Designing a minibinder against a Mesorhizobium glycosyl transferase

A tryptophan on a strand is the landmark of our site, which lies on a glycosyl transferase from an unclassified Mesorhizobium. The site also offers several arginines and a helical stretch bearing leucine and isoleucine. The binder has 63 residues in three helices. Every structure and binding effect here comes from a prediction model, so treat each as a plausible guess and not a measurement.

Target: MNCLVINLDRSVDRLAHITSEFAKIGVAFERVSAVDASHEFPLPASPHLTKSQIACSLSHRKCWQIIADGADQYGTVFEDDAVFSSDAGRFLSDYSWVPVDADIVKLETFFEKTRIGNRQIEIGNGYAVARLVGSHSGTAGYLISRSAARKLLHHTRRRISGVADHFLFDATCLTCILSRNYQLTPAICTQAQFVHLQSPLATLIQINAPHWTKGPIAKIRSEFMKAFGHCWNGTLWGTRKVGFITLGQLSPGPRNEFSACVCDAARPLLAGGATQGRTAPHSPQLPG

Starting binder: MTREEFIEVAKAYNDGRKAPLDEEDVEAIEDKLLDLDDRLEDGELTKEQFEKIKKQGKDYLDE

At the start, the binder's second helix pairs Glu24, Asp25 and Asp31 with target arginines and lies against that tryptophan, Trp237, while its first helix rests against target Leu174 and Leu178. Each mutant is made from the best design so far, which we call the template.

Relative to the template, phenylalanine in place of Tyr13 with alanine in place of Gln56 is predicted to disfavor complex formation. Tyr13, in the first helix, lies against target Lys151, Thr175 and Leu178, while Gln56, in the third, grazes target His155 and Leu174. The mutant cannot be placed reliably, and neither substitution can be singled out. The template stays.

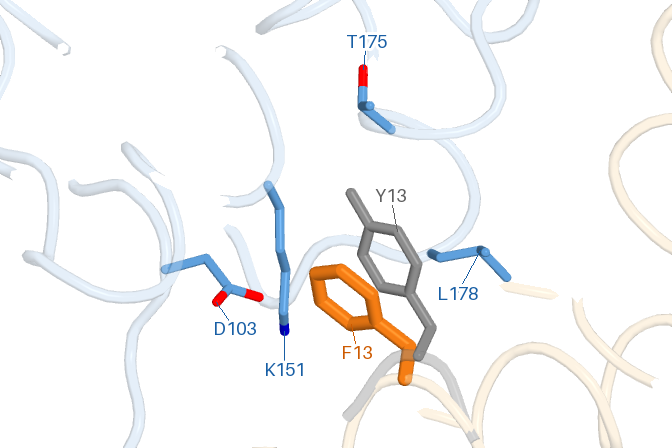
Phenylalanine (orange) in place of Tyr13 (gray), laid onto the template's pose, with target Lys151, Thr175 and Leu178 in blue. Only one of the repeated predictions is pictured each time, with dashes for its possible hydrogen bonds; the text goes by what most predictions agree on, which may be fewer bonds.

A note on glutamine in place of Asp42: predicted binding goes down. This second-helix aspartate has no lasting contact with the target, yet removing its charge leaves the binder's placement uncertain. The contacts do not explain the result, and Asp42 is retained.

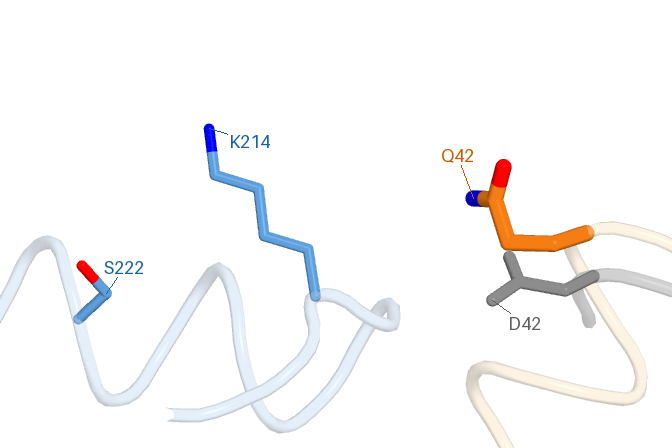
Glutamine in place of Asp42, with target Lys214 and Ser222.

Think of isoleucine in place of Ala12 as a large upgrade to predicted binding. Neither side chain steadily touches the target. Elsewhere, binder Asn14 gains a hydrogen bond to the backbone of target Leu178, and binder Arg17 and Asp22 gain salt bridges to target Asp101 and Arg180, respectively. Perhaps the larger hydrophobic group settles the first helix within the binder's own fold. This mutant becomes the template.

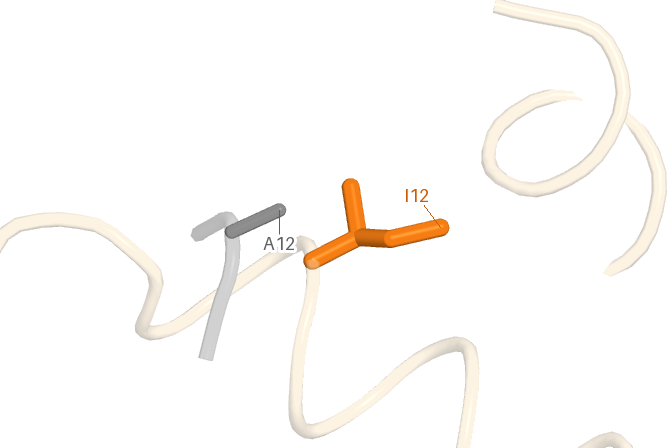
Isoleucine in place of Ala12, with no target residue near enough to draw.

So, arginine in place of Lys32 plus alanine in place of Gly57, versus the template: the mutant is predicted to bind tighter. Lys32, in the second helix, hydrogen-bonds to the backbone of target Cys176. Arginine keeps that bond and also reaches the backbone of target Leu132, Val133, Ile177 and Ser179, as suits a broad guanidinium group rich in donors. In the third helix, Ala57 rests on target Leu174, which glycine only brushes. Either change may help, and both are carried forward.

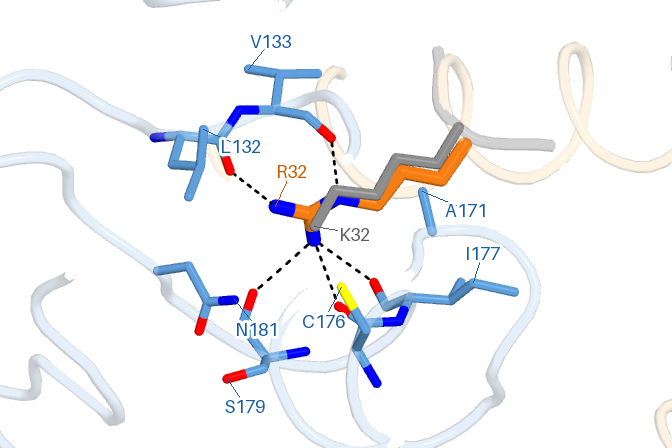
Arginine in place of Lys32, with target Leu132, Val133, Cys176, Ile177 and Ser179.

In the mutant with arginine in place of Glu24, predicted binding is greatly diminished. Glu24 forms salt bridges with target Arg119 and Arg131. Reversing its charge presumably turns attraction into repulsion, and no dependable complex emerges. We keep the glutamate.

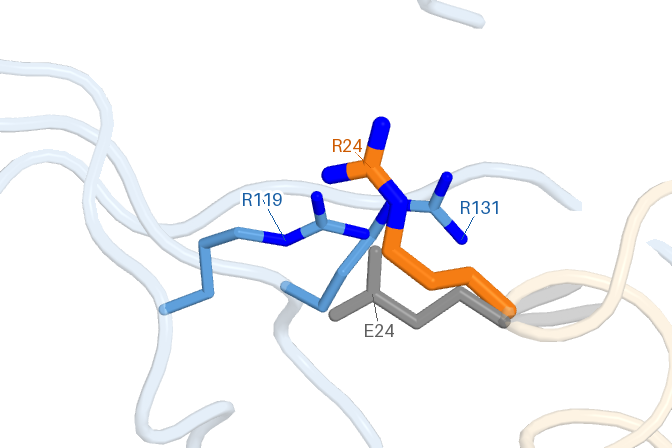
Arginine in place of Glu24, laid onto the template's pose, with target Arg119 and Arg131.

Relative to the template, lysine in place of Leu34 with methionine in place of Leu36, both in the second helix, seems to disfavor the modelled complex. Leu34 skims target Phe224, Phe228 and Trp232, whereas lysine finds no steady partner. Met36 keeps the contact with target Thr172 and adds Ile177, and the binder shifts. A charge may be poorly suited beside those aromatic rings, though the pair does not isolate that effect. Neither is kept.

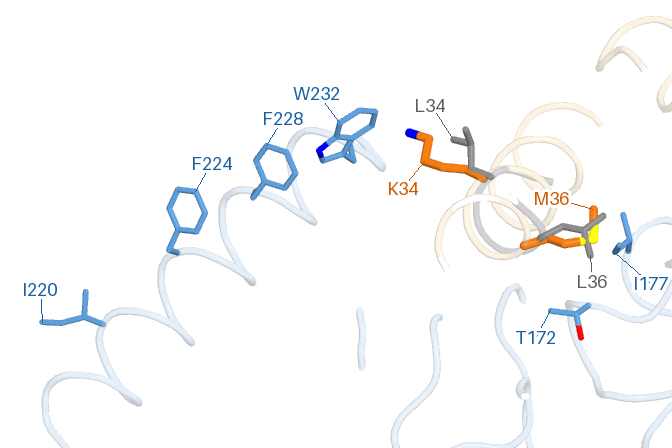
Lysine in place of Leu34 and methionine in place of Leu36, with target Thr172, Ile177, Phe224, Phe228 and Trp232.

A note on tyrosine in place of Glu24 with leucine in place of Arg32: predicted binding goes down sharply. Tyrosine has no negative charge to offer target Arg119 and Arg131, and the leucine side chain cannot donate hydrogen bonds to the target backbone. Either loss could explain why the mutant finds no convincing position. The template is unchanged.

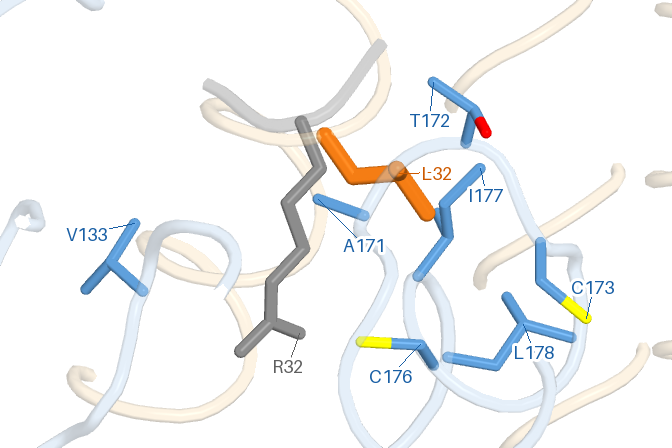
Leucine in place of Arg32, laid onto the template's pose, with target Val133, Ala171, Cys176 and Ile177.

Think of lysines in place of both Asn14 and Asp38 as a large downgrade to predicted binding. In the first helix, Lys14 loses the hydrogen bond to target Leu178 and just reaches target Lys151, plausibly an unwelcome like charge. In the second, position 38 trades a faint contact with target Lys219 for one with Ile217. The binder moves, and its Glu24 loses the salt bridge to target Arg131. The template stands.

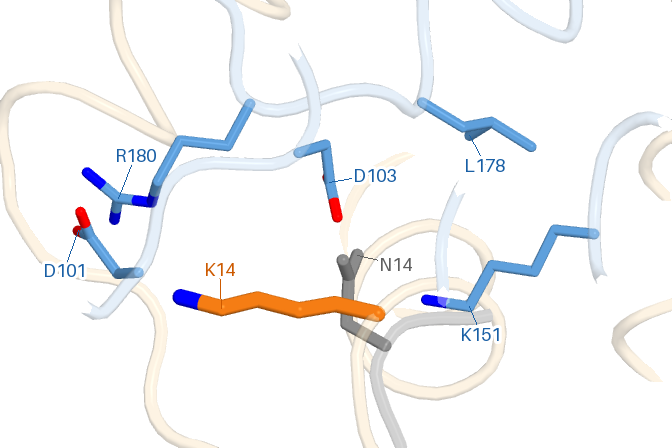
Lysine in place of Asn14, with target Lys151, Leu178 and Arg180.

So, leucine in place of Glu30 plus serine in place of Arg32, versus the template: the mutant is expected to bind far more weakly. Glu30, in the second helix, only grazes target Phe228, while leucine lies against target Trp232. The short serine makes none of arginine's hydrogen bonds to the target backbone and scarcely reaches target Ile177. The binder shifts, picking up target Arg240 but losing contacts with target Lys151 and Asp101. The missing arginine is a likely cause, though it is not tested alone. We keep neither substitution.

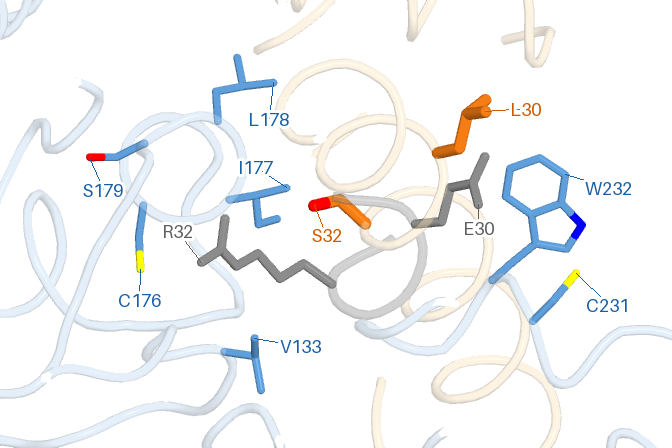
Serine in place of Arg32 and leucine in place of Glu30, with target Val133, Cys176, Ile177 and Trp232.

In the mutant with phenylalanine in place of Tyr13 and alanine in place of Glu24, predicted binding is much diminished. Phenylalanine keeps the ring that lies against target Lys151 and Leu178, but alanine cannot pair with target Arg119 and Arg131, and the binder has no trustworthy placement. Every mutant so far that lacks Glu24 fares much worse, which suggests that its negative charge matters. The template is retained.

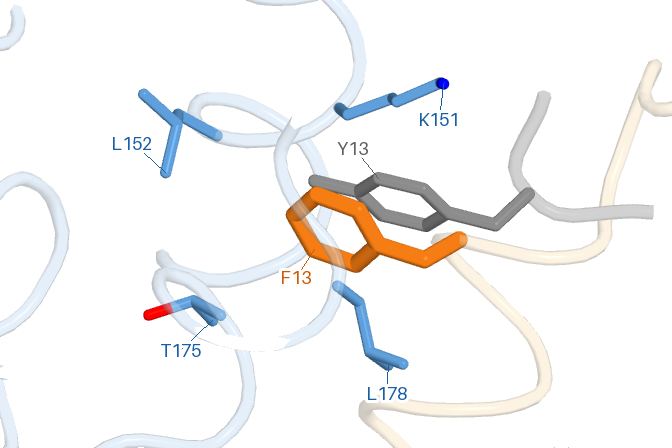
Phenylalanine in place of Tyr13, with target Lys151, Leu152, Thr175 and Leu178.

Relative to the template, glutamate in place of Asp35 seems to leave predicted complex formation about the same. This second-helix aspartate only brushes target Arg115, while the longer glutamate forms a salt bridge with it. However, binder Asp22 and Glu24 lose their bridges to target Arg180 and Arg131, respectively, so gain and loss may cancel. Asp35 stays.

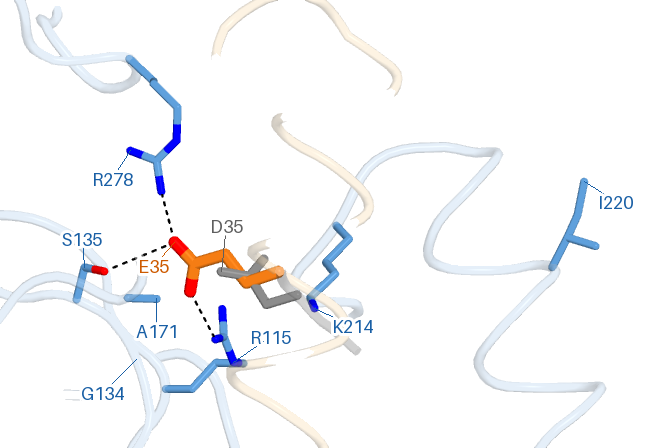
Glutamate in place of Asp35, with target Arg115, Gly134 and Ser135.

A note on phenylalanine in place of Leu36 with leucine in place of Arg39: predicted binding falls steeply. The original residues sit a turn apart on the second helix, and both lean on target Thr172. The mutant's position is too uncertain to reveal new contacts. A rigid ring may crowd this spot, or the long, charged arginine may be missed, and we cannot tell which. Both originals remain.

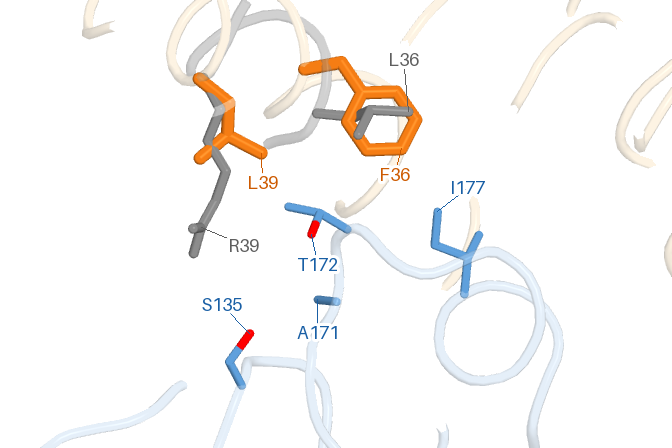
Phenylalanine in place of Leu36 and leucine in place of Arg39, laid onto the template's pose, with target Ala171, Thr172 and Ile177.

Think of glutamate in place of Asp25 with methionine in place of Glu27 as a major downgrade to modelled binding. Early in the second helix, Asp25 bridges target Arg131 and Arg180, while Glu27 lies along target Leu236 and Trp237. No reliable complex is found for the mutant. Position 25 keeps its charge, so the added length may spoil its geometry, but the methionine could equally be responsible. Neither goes forward.

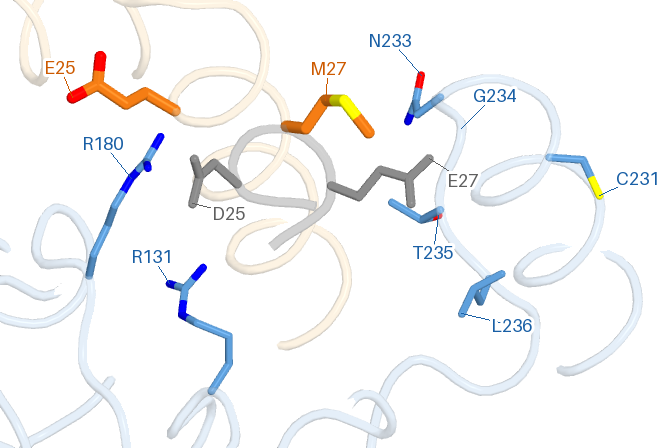
Glutamate in place of Asp25 and methionine in place of Glu27, with target Arg131, Arg180 and Leu236.

So, histidine in place of Asn14 plus isoleucine in place of Ala28, versus the template: the mutant is computed to bind tighter. Histidine preserves the hydrogen bond to the backbone of target Leu178 and also rests against target Arg180. In the second helix, Ala28 touches only target Val133, whereas isoleucine spans target Arg131, Val133 and Trp237. The binder shifts, and its Asp22 gives up salt bridges to target Arg131 and Arg180. Fuller packing presumably outweighs that loss, though neither substitution can take sole credit. This mutant becomes the template.

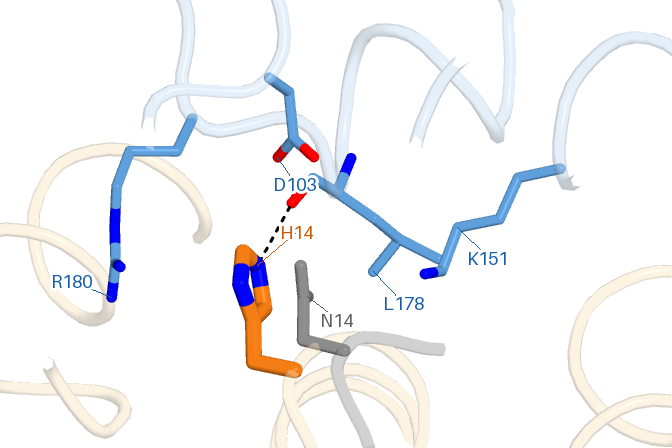
Histidine in place of Asn14, with target Asp103, Lys151, Leu178 and Arg180.

In the mutant with only phenylalanine in place of Tyr13, predicted binding is roughly preserved. The hydrogen bond with target Lys151 disappears, but the ring still lies against target Lys151, Leu178 and Ser179. In this template, then, the hydroxyl appears dispensable. That hints that the earlier Phe13 mutants suffer from their partner substitutions, although their templates differ. Tyr13 is kept.

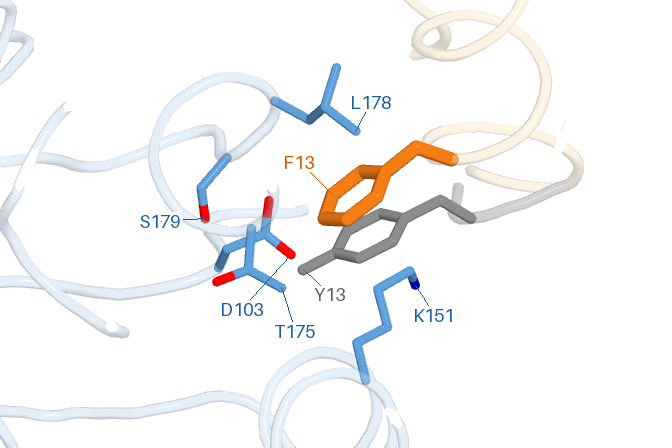
Phenylalanine in place of Tyr13, with target Lys151, Thr175, Leu178 and Ser179.

The best design overall carries Ile12, His14, Ile28, Arg32 and Ala57. It is predicted to bind far better than the starting binder, and its interface is modelled with confidence.

Final binder: MTREEFIEVAKIYHDGRKAPLDEEDVEIIEDRLLDLDDRLEDGELTKEQFEKIKKQAKDYLDE

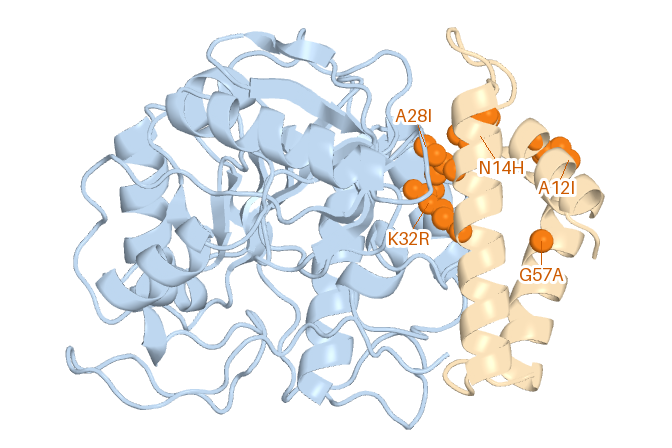
The whole final complex, with the target pale blue, the binder pale orange and the side chains that differ from the start as orange spheres.

The predictions favor a binder whose second helix meets the target's arginines with acids: Glu24 for target Arg119 and Arg131, Asp25 for target Arg131 and Arg180, and Asp31 for target Arg115. On the same helix they favor arginine at 32, donating hydrogen bonds to the target backbone, and isoleucine at 28, against target Val133 and Trp237. The first helix does well with isoleucine at 12, probably acting indirectly, an aromatic ring at 13, and histidine at 14, bonding to target Leu178. In the third, alanine at 57 covers target Leu174. Remember that the gains at 32 and 57, and at 14 and 28, are seen only as pairs.

The predictions argue against removing the charge of binder Glu24 or Asp42. With the caution owed to double mutants, they also argue against leucine or serine at 32, lysines at 14, 34 and 38, and disturbing the binder pairs Asp25 and Glu27 or Leu36 and Arg39.